The target is a protein from Chloroflexota that contains a peptidase M15A C-terminal domain, and the sequence here may be just one domain of it. Its binding site is built mostly from loops, with small contributions from strands and a helix. The binder was a 118-residue nanobody.

Target sequence: MQADAEPGATERAQPSGGDAGDSSDLVCRRPVEDYGRVTLNGETLNRRTLGMLETAMALYAGPADLKRVAQGSYTDAVEGSFGTHAGGGAVDLSIRNPAAPAERLYDEVPALLRALRQAGFAAWYRDWDEVFPGSVPHIHAIAVGDAELSPAARRQLDGPAGYFRGFNGLPLDPPVADAWGGPLVCPWMAEPVVDRGRR

Starting nanobody: QVQLVESGGGLVQPGGSLRLSCVDSRSTLSKYTTNWYRQAPGKERELVAALSDEGITKYADSVKGRFTISRDNAKNTVYLQMRDLKPEDTAVYYCNLLDGDTFKALPWGQGTQVTVSS

Structure prediction before any mutation:
């Protein structure tokens, strides 16, 4: 997590959130509530989600490509997704190295999840075969506050095994704890719930 | 175009062996995760064996110790070696390749029939 090294930097000495002062404009930035559809990597998502991915990319300083969307929103094309992608806000992201696609960037996962959570996503790493038989390692992310979330995506945020309860979103009994530091609650997420996307 | 072809099925007596093959005419088998599924009449398709592009294997409990999944990247072929076959192994067997870069599976092939009967 945080580097223990003296001044002189280790790999754990990445700026602590880009030092508190210089990353604060991007961390927990309120999304622009634009639900227009766009296509990215052949997948559909809304502009609100794209903007949040771009914020995460600005927070992340590694070789992975956060715009390499493997499964977008507004789709039920992937049988094992349980309808989580049927509405807005849900995306699956590749962790393959764009410069060497046979390689997966496992060591980048903590930084990727941190950047996504700082940008307003609930986000988890899904391991090989974890979601459905033969499913590949990826990051599953849900744009918190998206007014068009499917019921399944809402359950992964607030349900009994949900992100905001400190769990990994999968419907297991007992629920499995989030392994990635627990939920990040941005101030705009705590506003009264009826129409969370308003300001 | 779909180029995924399963073969090697047939009629065998209980206790017998078969080796199924799955060929992808495109040359990059090593970037896929590979799975074998089976579907018996009136039943849903079920996972039998999986082999990740990193060499991790998984087997259904009903076939552990009897079936072995493998691949030969030079021949662009995935195998399912089946031993000690039982009547309940009777099904159409399908291979499935999942592209890890796009999370999309190649279209299902025709499958290959395995019949275990005395």
């Amino acid at each position: 997590m945080q580097a223990d090294a003296e001044p002189g930097a280790t790999e754990r000495a990445q700026p602590s959130g880009g030092d508190a002062g210089d990353s604060s404009d991007l961390v927990c930035r309120r999304p622009v509530e634009d639900y227009g559809r766009v296509t990215l990597n052949g997948e559909t998502l809304n502009r609100r989600t794209l903007g949040m991915l771009e914020t995460a990319m600005a927070l992340y300083a590694g070789p992975a490509d956060l715009k390499r969307v493997a499964q977008g929103s507004y789709t039920d094309a992937v049988e094992g997704s349980f309808g989580t992608h049927a509405g807005g806000g849900a995306v699956d992201l590749s962790i393959r190295n764009p410069a060497a696609p046979a390689e997966r960037l496992y060591d980048e996962v903590p930084a990727l999840l941190r950047a996504l959570r700082q940008a307003g996503f609930a986000a988890w790493y899904r391991d090989w075969d974890e979601v459905f038989p033969g499913s590949v390692p990826h990051i599953h992310a849900i744009a918190v506050g998206d007014a068009e979330l499917s019921p399944a995506a809402r359950r992964q945020l607030d349900g009994p095994a949900g992100y905001f309860r400190g769990f990994n979103g999968l419907p297991l009994d007992p629920p499995v704890a989030d392994a990635w530091g627990g939920p990040l609650v941005c101030p705009w997420m705590a506003e009264p719930v009826v129409d969370r996307g308003r300001r | 175009q779909v180029q995924l072809v399963e073969s090697g099925g047939g009629l065998v007596q209980p206790g017998g062996s078969l080796r199924l093959s799955c060929v992808d005419s495109r040359s990059t088998l090593s970037k896929y995760t590979t799975n074998w599924y089976r579907q018996a009449p009136g039943k849903e398709r079920e996972l039998v064996a999986a082999l990740s592009d990193e060499g991790i294997t998984k087997y259904a409990d009903s076939v552990k110790g009897r079936f072995t999944i493998s691949r030969d990247n030079a021949k662009n072929t995935v195998y399912l070696q089946m031993r000690d076959l039982k009547p309940e192994d009777t099904a159409v067997y399908y291979c499935n390749l999942l592209d890890g870069d796009t999370f999309k599976a190649l279209p299902w092939g025709q499958g290959t029939q395995v019949t275990v009967s005395s």

All structures and changes in binding below were computed, and none was measured. Numbering runs sequentially along each chain and follows no antibody scheme.

In the starting model, the nanobody's CDR2 formed salt bridges with the target's Arg96, Arg104 and Asp129 and leaned on its Trp128. CDR3 reached the target's Arg68, Ala70, Val136 and His138, while framework Leu47 rested against the target's Pro133. This design began as the current lead.

The first mutant was D101E in CDR3, where the aspartate formed a salt bridge with the target's Arg68. If tested, it should come out about level with the current lead. The glutamate kept the bridge and also lay against Arg68, while the binder's Thr33 settled onto the target's Gly134. Either acid apparently supplied the charge, and the lead kept its aspartate.

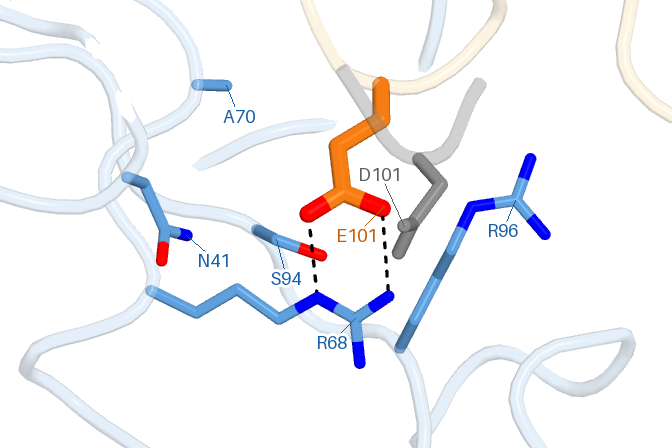
D101E, with the old side chain in gray, the new one in orange and target residues, including Arg68 and Arg96, in blue. Dashes in these pictures mark polar contacts in a single prediction; the text follows the consensus of the predictions, so the two can differ.

N35G removed a CDR1 side chain that only grazed the target's Gly134. Were the binder to take it on, the predicted result would be a large loss of binding. The mutant could not be placed reliably on the target. So light a contact hardly explained that, though the asparagine may have helped support the nanobody's binding face.

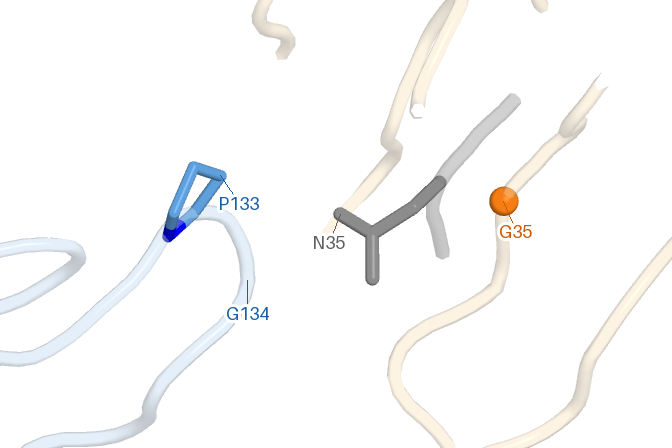
N35G beside the target's Pro133 and Gly134.

L98N changed a CDR3 leucine that brushed the target's Gly134, Ser135 and Val136. What happened to predicted binding was that it fell steeply. No dependable arrangement of the complex emerged. A polar amide was probably a poor substitute for hydrocarbon against this largely nonpolar loop.

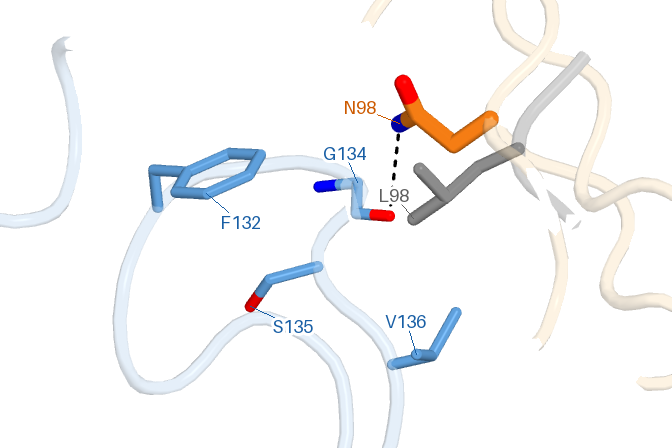
L98N with the target's Phe132, Gly134, Ser135 and Val136.

Back in CDR1, T33M replaced a threonine in light contact with the target's Trp128, Gly134 and Val136. Under this replacement, computed binding was much worse. There was no trustworthy pose to inspect, so it remained a guess that flexible methionine fitted the local shape poorly.

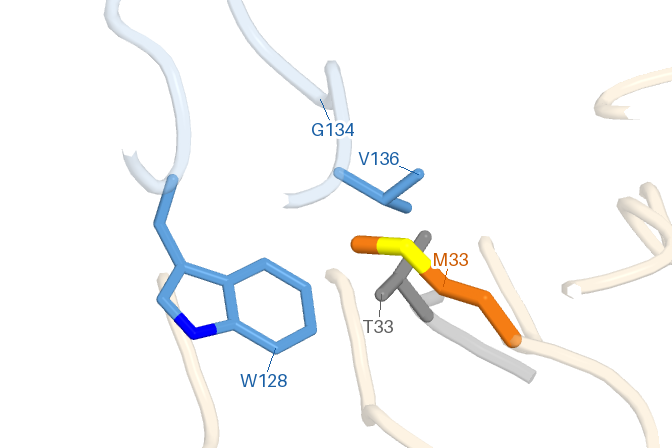
T33M among the target's Trp128, Gly134 and Val136.

L98E returned to the leucine that skimmed target residues Gly134 to Val136. In a test, it would be expected to finish far behind the current lead. The model found no convincing way to dock it. Burying a carboxylate without a countercharge is costly, which fitted the idea that this position needed a nonpolar group.

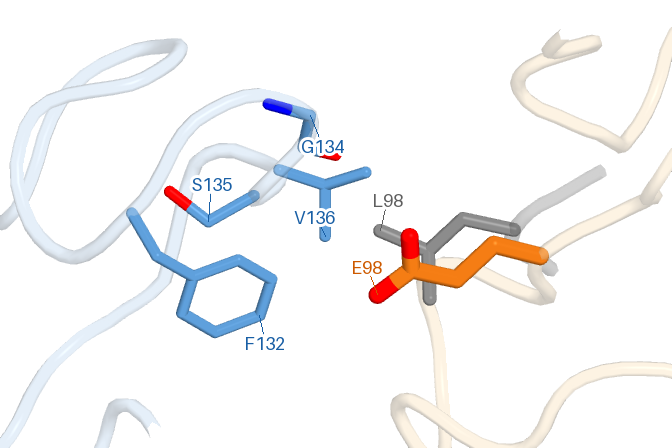
L98E with the target's Phe132, Gly134, Ser135 and Val136.

L98I swapped that same leucine, loosely touching Gly134 to Val136, for its isomer. Were the binder to adopt it, the modelled result would be improved binding. Isoleucine sat firmly against the target's Gly134, although the binder's Lys58 stopped packing against the target's Asp129. Branching nearer the backbone may have made a snugger fit in this setting. This mutant became the current lead.

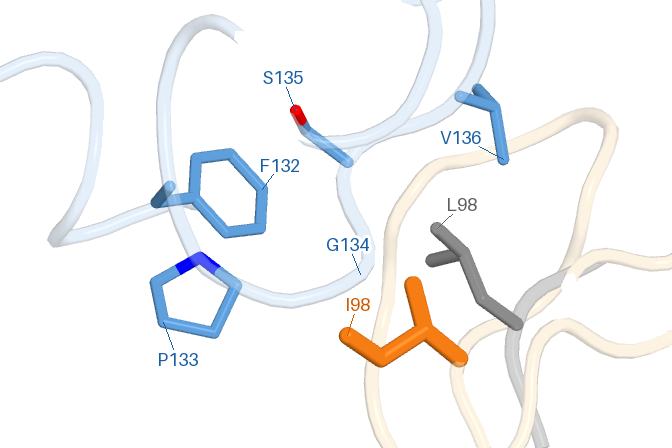
L98I beside the target loop from Phe132 to Val136.

T33L and N35L came together in CDR1. In the current lead, Thr33 hydrogen-bonded to the target's Trp128 and lay against Gly134, while Asn35 grazed Pro133 and Gly134. With both replacements, predicted binding went sharply down. The complex had no reliable pose. Losing two polar side chains beside exposed target backbone could have been the cause, but their effects could not be separated.

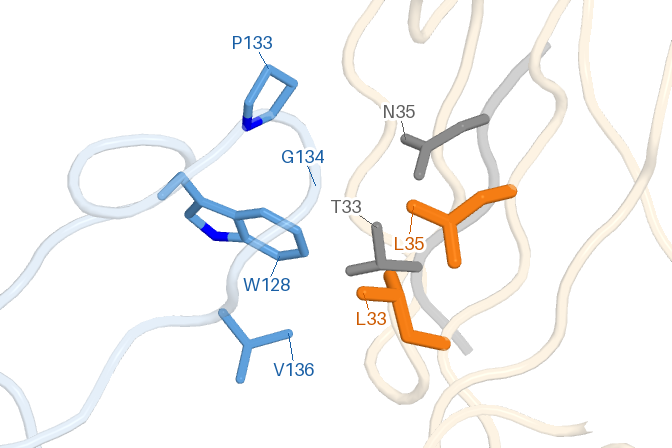
T33L and N35L with the target's Trp128, Pro133, Gly134 and Val136.

G100V added a side chain in CDR3, where glycine was making only faint contact with the target's Arg96, Arg104 and Val136. Under G100V, computed binding was better. The valine nestled against Val136, and the binder's Lys58 regained its packing against Asp129. Valine likely covered spare nonpolar surface and may also have stiffened the loop. It joined Ile98 in the current lead.

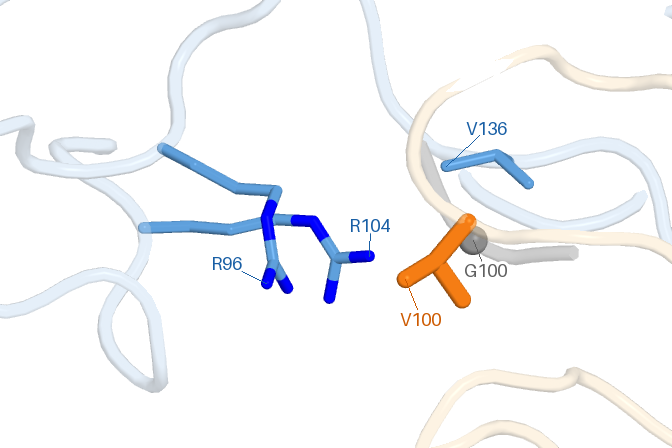
G100V with the target's Arg96, Arg104 and Val136.

In CDR2, I56R replaced an isoleucine resting on the target's Trp128. If tested, this mutant should come out ahead of the current lead. Arginine stayed against the ring and added a salt bridge to the target's Asp127, presumably because its long stem could pack while its charged tip reached the acid. This replacement was carried forward too.

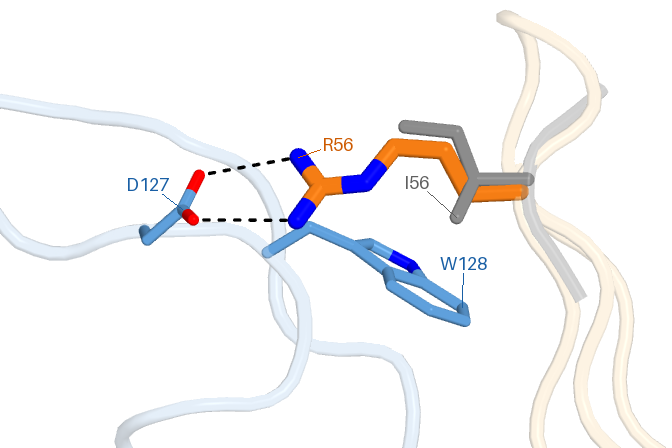
I56R beside the target's Asp127 and Trp128.

L51K altered a CDR2 leucine with only marginal contact to the target's Trp128. Were the binder to take it on, the expected result would be essentially no change in binding. Lysine was just as peripheral, suggesting that this side chain contributed little to the interface. The lead kept Leu51.

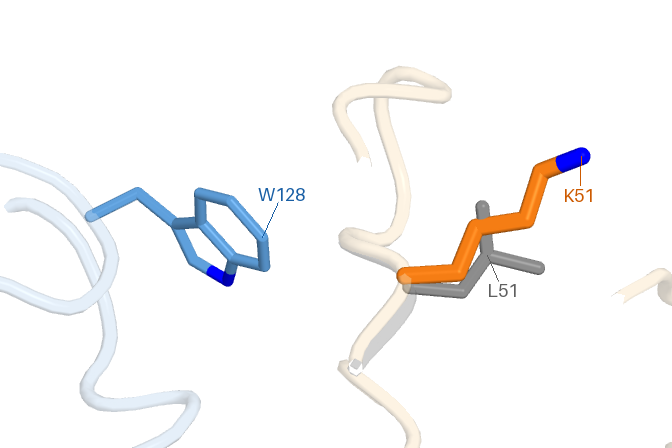
L51K near the target's Trp128.

Next door, A50N changed an alanine that sat against the target's Trp128. Predicted binding dropped a long way. Asparagine left the ring and merely brushed Asp129 and Gly134. The binder's Glu54 moved onto Trp128, but Lys58 came off it, Arg56 lost its bridge to Asp127, and Thr33 lost a hydrogen bond to the Gly134 backbone. A polar group at this nonpolar contact seemed to unsettle its neighbours.

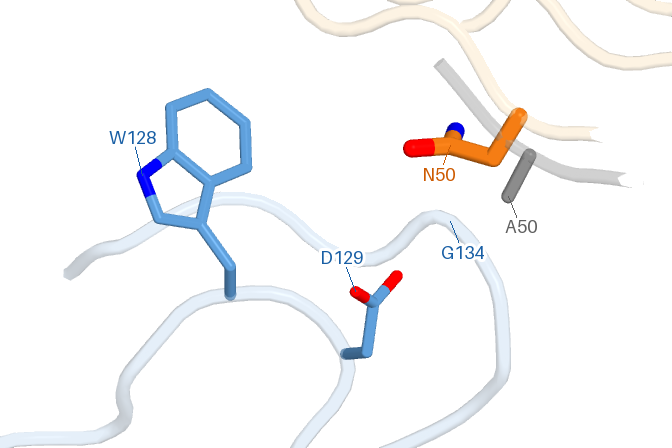
A50N with the target's Trp128, Asp129 and Gly134.

A50M and R56P were then combined, replacing both residues' contacts with the target's Trp128 and the arginine's bridge to Asp127. Under this pair, modelled binding was far worse. Methionine only skimmed Asp129 and Gly134, and proline made no lasting contact. The binder's Tyr37 gained a hydrogen bond to the Pro133 backbone, but Thr33 lost its bond to Gly134 and Lys58 left Trp128. Proline may have distorted CDR2 or methionine may have fitted badly, and neither could be singled out.

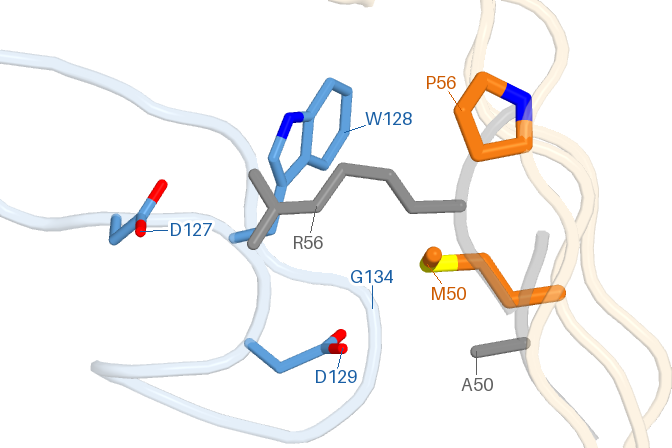
A50M and R56P with the target's Asp127, Trp128, Asp129 and Gly134.

I98L restored the original leucine where isoleucine now lay against the target's Phe132 and Gly134. If tested, it should roughly match the current lead. Leucine contacted Phe132 and Val136. With Val100 and Arg56 present, either isomer apparently served, so isoleucine's earlier advantage may have depended on context. Ile98 stayed.

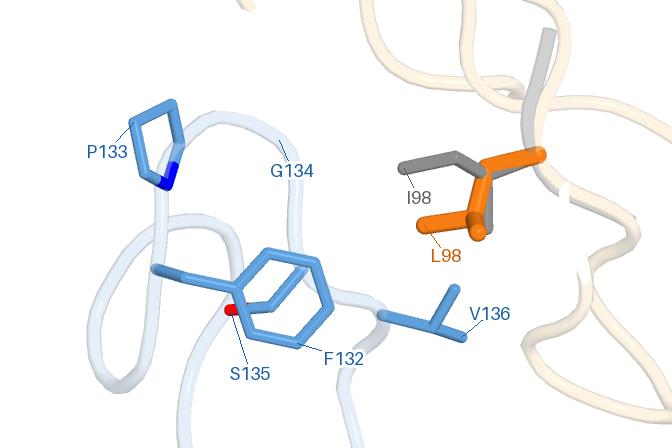
I98L beside the target loop from Phe132 to Val136.

F103V shrank a CDR3 phenylalanine lodged among the target's Ala70, Asp92, Val136 and His138. Were the binder to accept it, the prediction would be a severe loss of binding. Valine touched Val78 and Phe132 instead, while the binder's Lys58 and Val100 stopped packing against Asp129 and Arg96, respectively. It was probably too short to fill the ring's place.

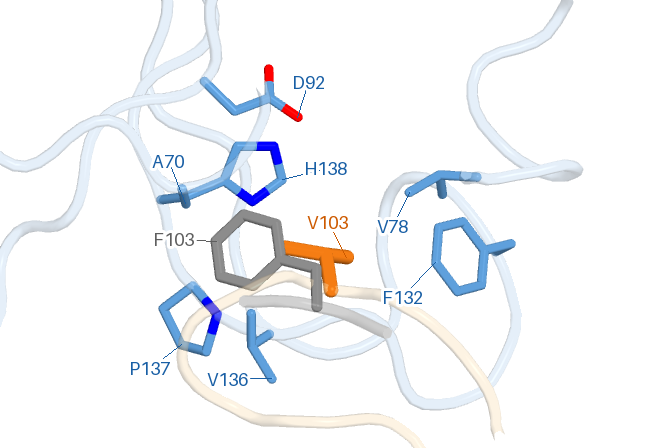
F103V with target residues including Ala70, Val78, Asp92, Phe132, Val136 and His138.

T33W with A50L enlarged both the threonine that hydrogen-bonded to the target's Gly134 backbone and the alanine against Trp128. What happened to predicted binding was that it went up. Trp33 kept the hydrogen bond and spread across Arg104, Trp128, Val136 and Pro137, while Leu50 stayed on Trp128. The binder's Asn35 gained packing and a backbone hydrogen bond at Gly134, and Tyr37 bonded to the Pro133 backbone. Its Ser52 and Arg56 left Trp128, and the Asp127 bridge disappeared. Tryptophan may have offered a combination of broad surface and hydrogen bonding that methionine and leucine lacked, but the gain could only be assigned to the pair. Both replacements were kept.

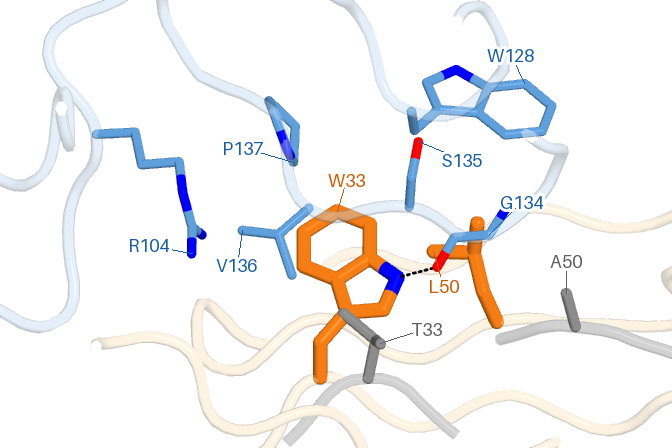
T33W and A50L with target residues including Arg104, Trp128, Gly134, Val136 and Pro137.

That mutant was the best overall, carrying T33W, A50L, I56R, L98I and G100V. It was predicted to bind far better than the starting nanobody, with a confidently modelled interface.

Final nanobody: QVQLVESGGGLVQPGGSLRLSCVDSRSTLSKYWTNWYRQAPGKERELVALLSDEGRTKYADSVKGRFTISRDNAKNTVYLQMRDLKPEDTAVYYCNLIDVDTFKALPWGQGTQVTVSS

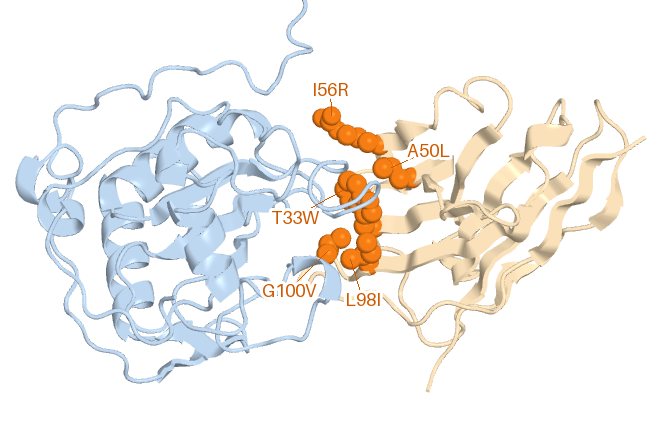
The final complex, with the target in pale blue, the binder in pale orange and side chains that differ from the start as orange spheres.

The predictions favor a binder that covers the target's Trp128 and its Phe132 to Pro137 loop with well-fitted nonpolar groups: Trp33 paired with Leu50, framework Leu47, and isoleucine or leucine at 98. They also favor valine over glycine at 100, a large ring at 103, and hydrogen bonds from Trp33, Asn35 and Tyr37 to that loop's backbone. Acids at binder positions 53, 54 and 101 complement the target's Arg68, Arg96 and Arg104, though only 101 was varied. Arginine at 56 helped when introduced, but its salt bridge did not persist. The models argue against polar or charged side chains at 98, asparagine at 50, methionine at 33, glycine at 35 and valine at 103, as well as the pairs T33L with N35L and A50M with R56P.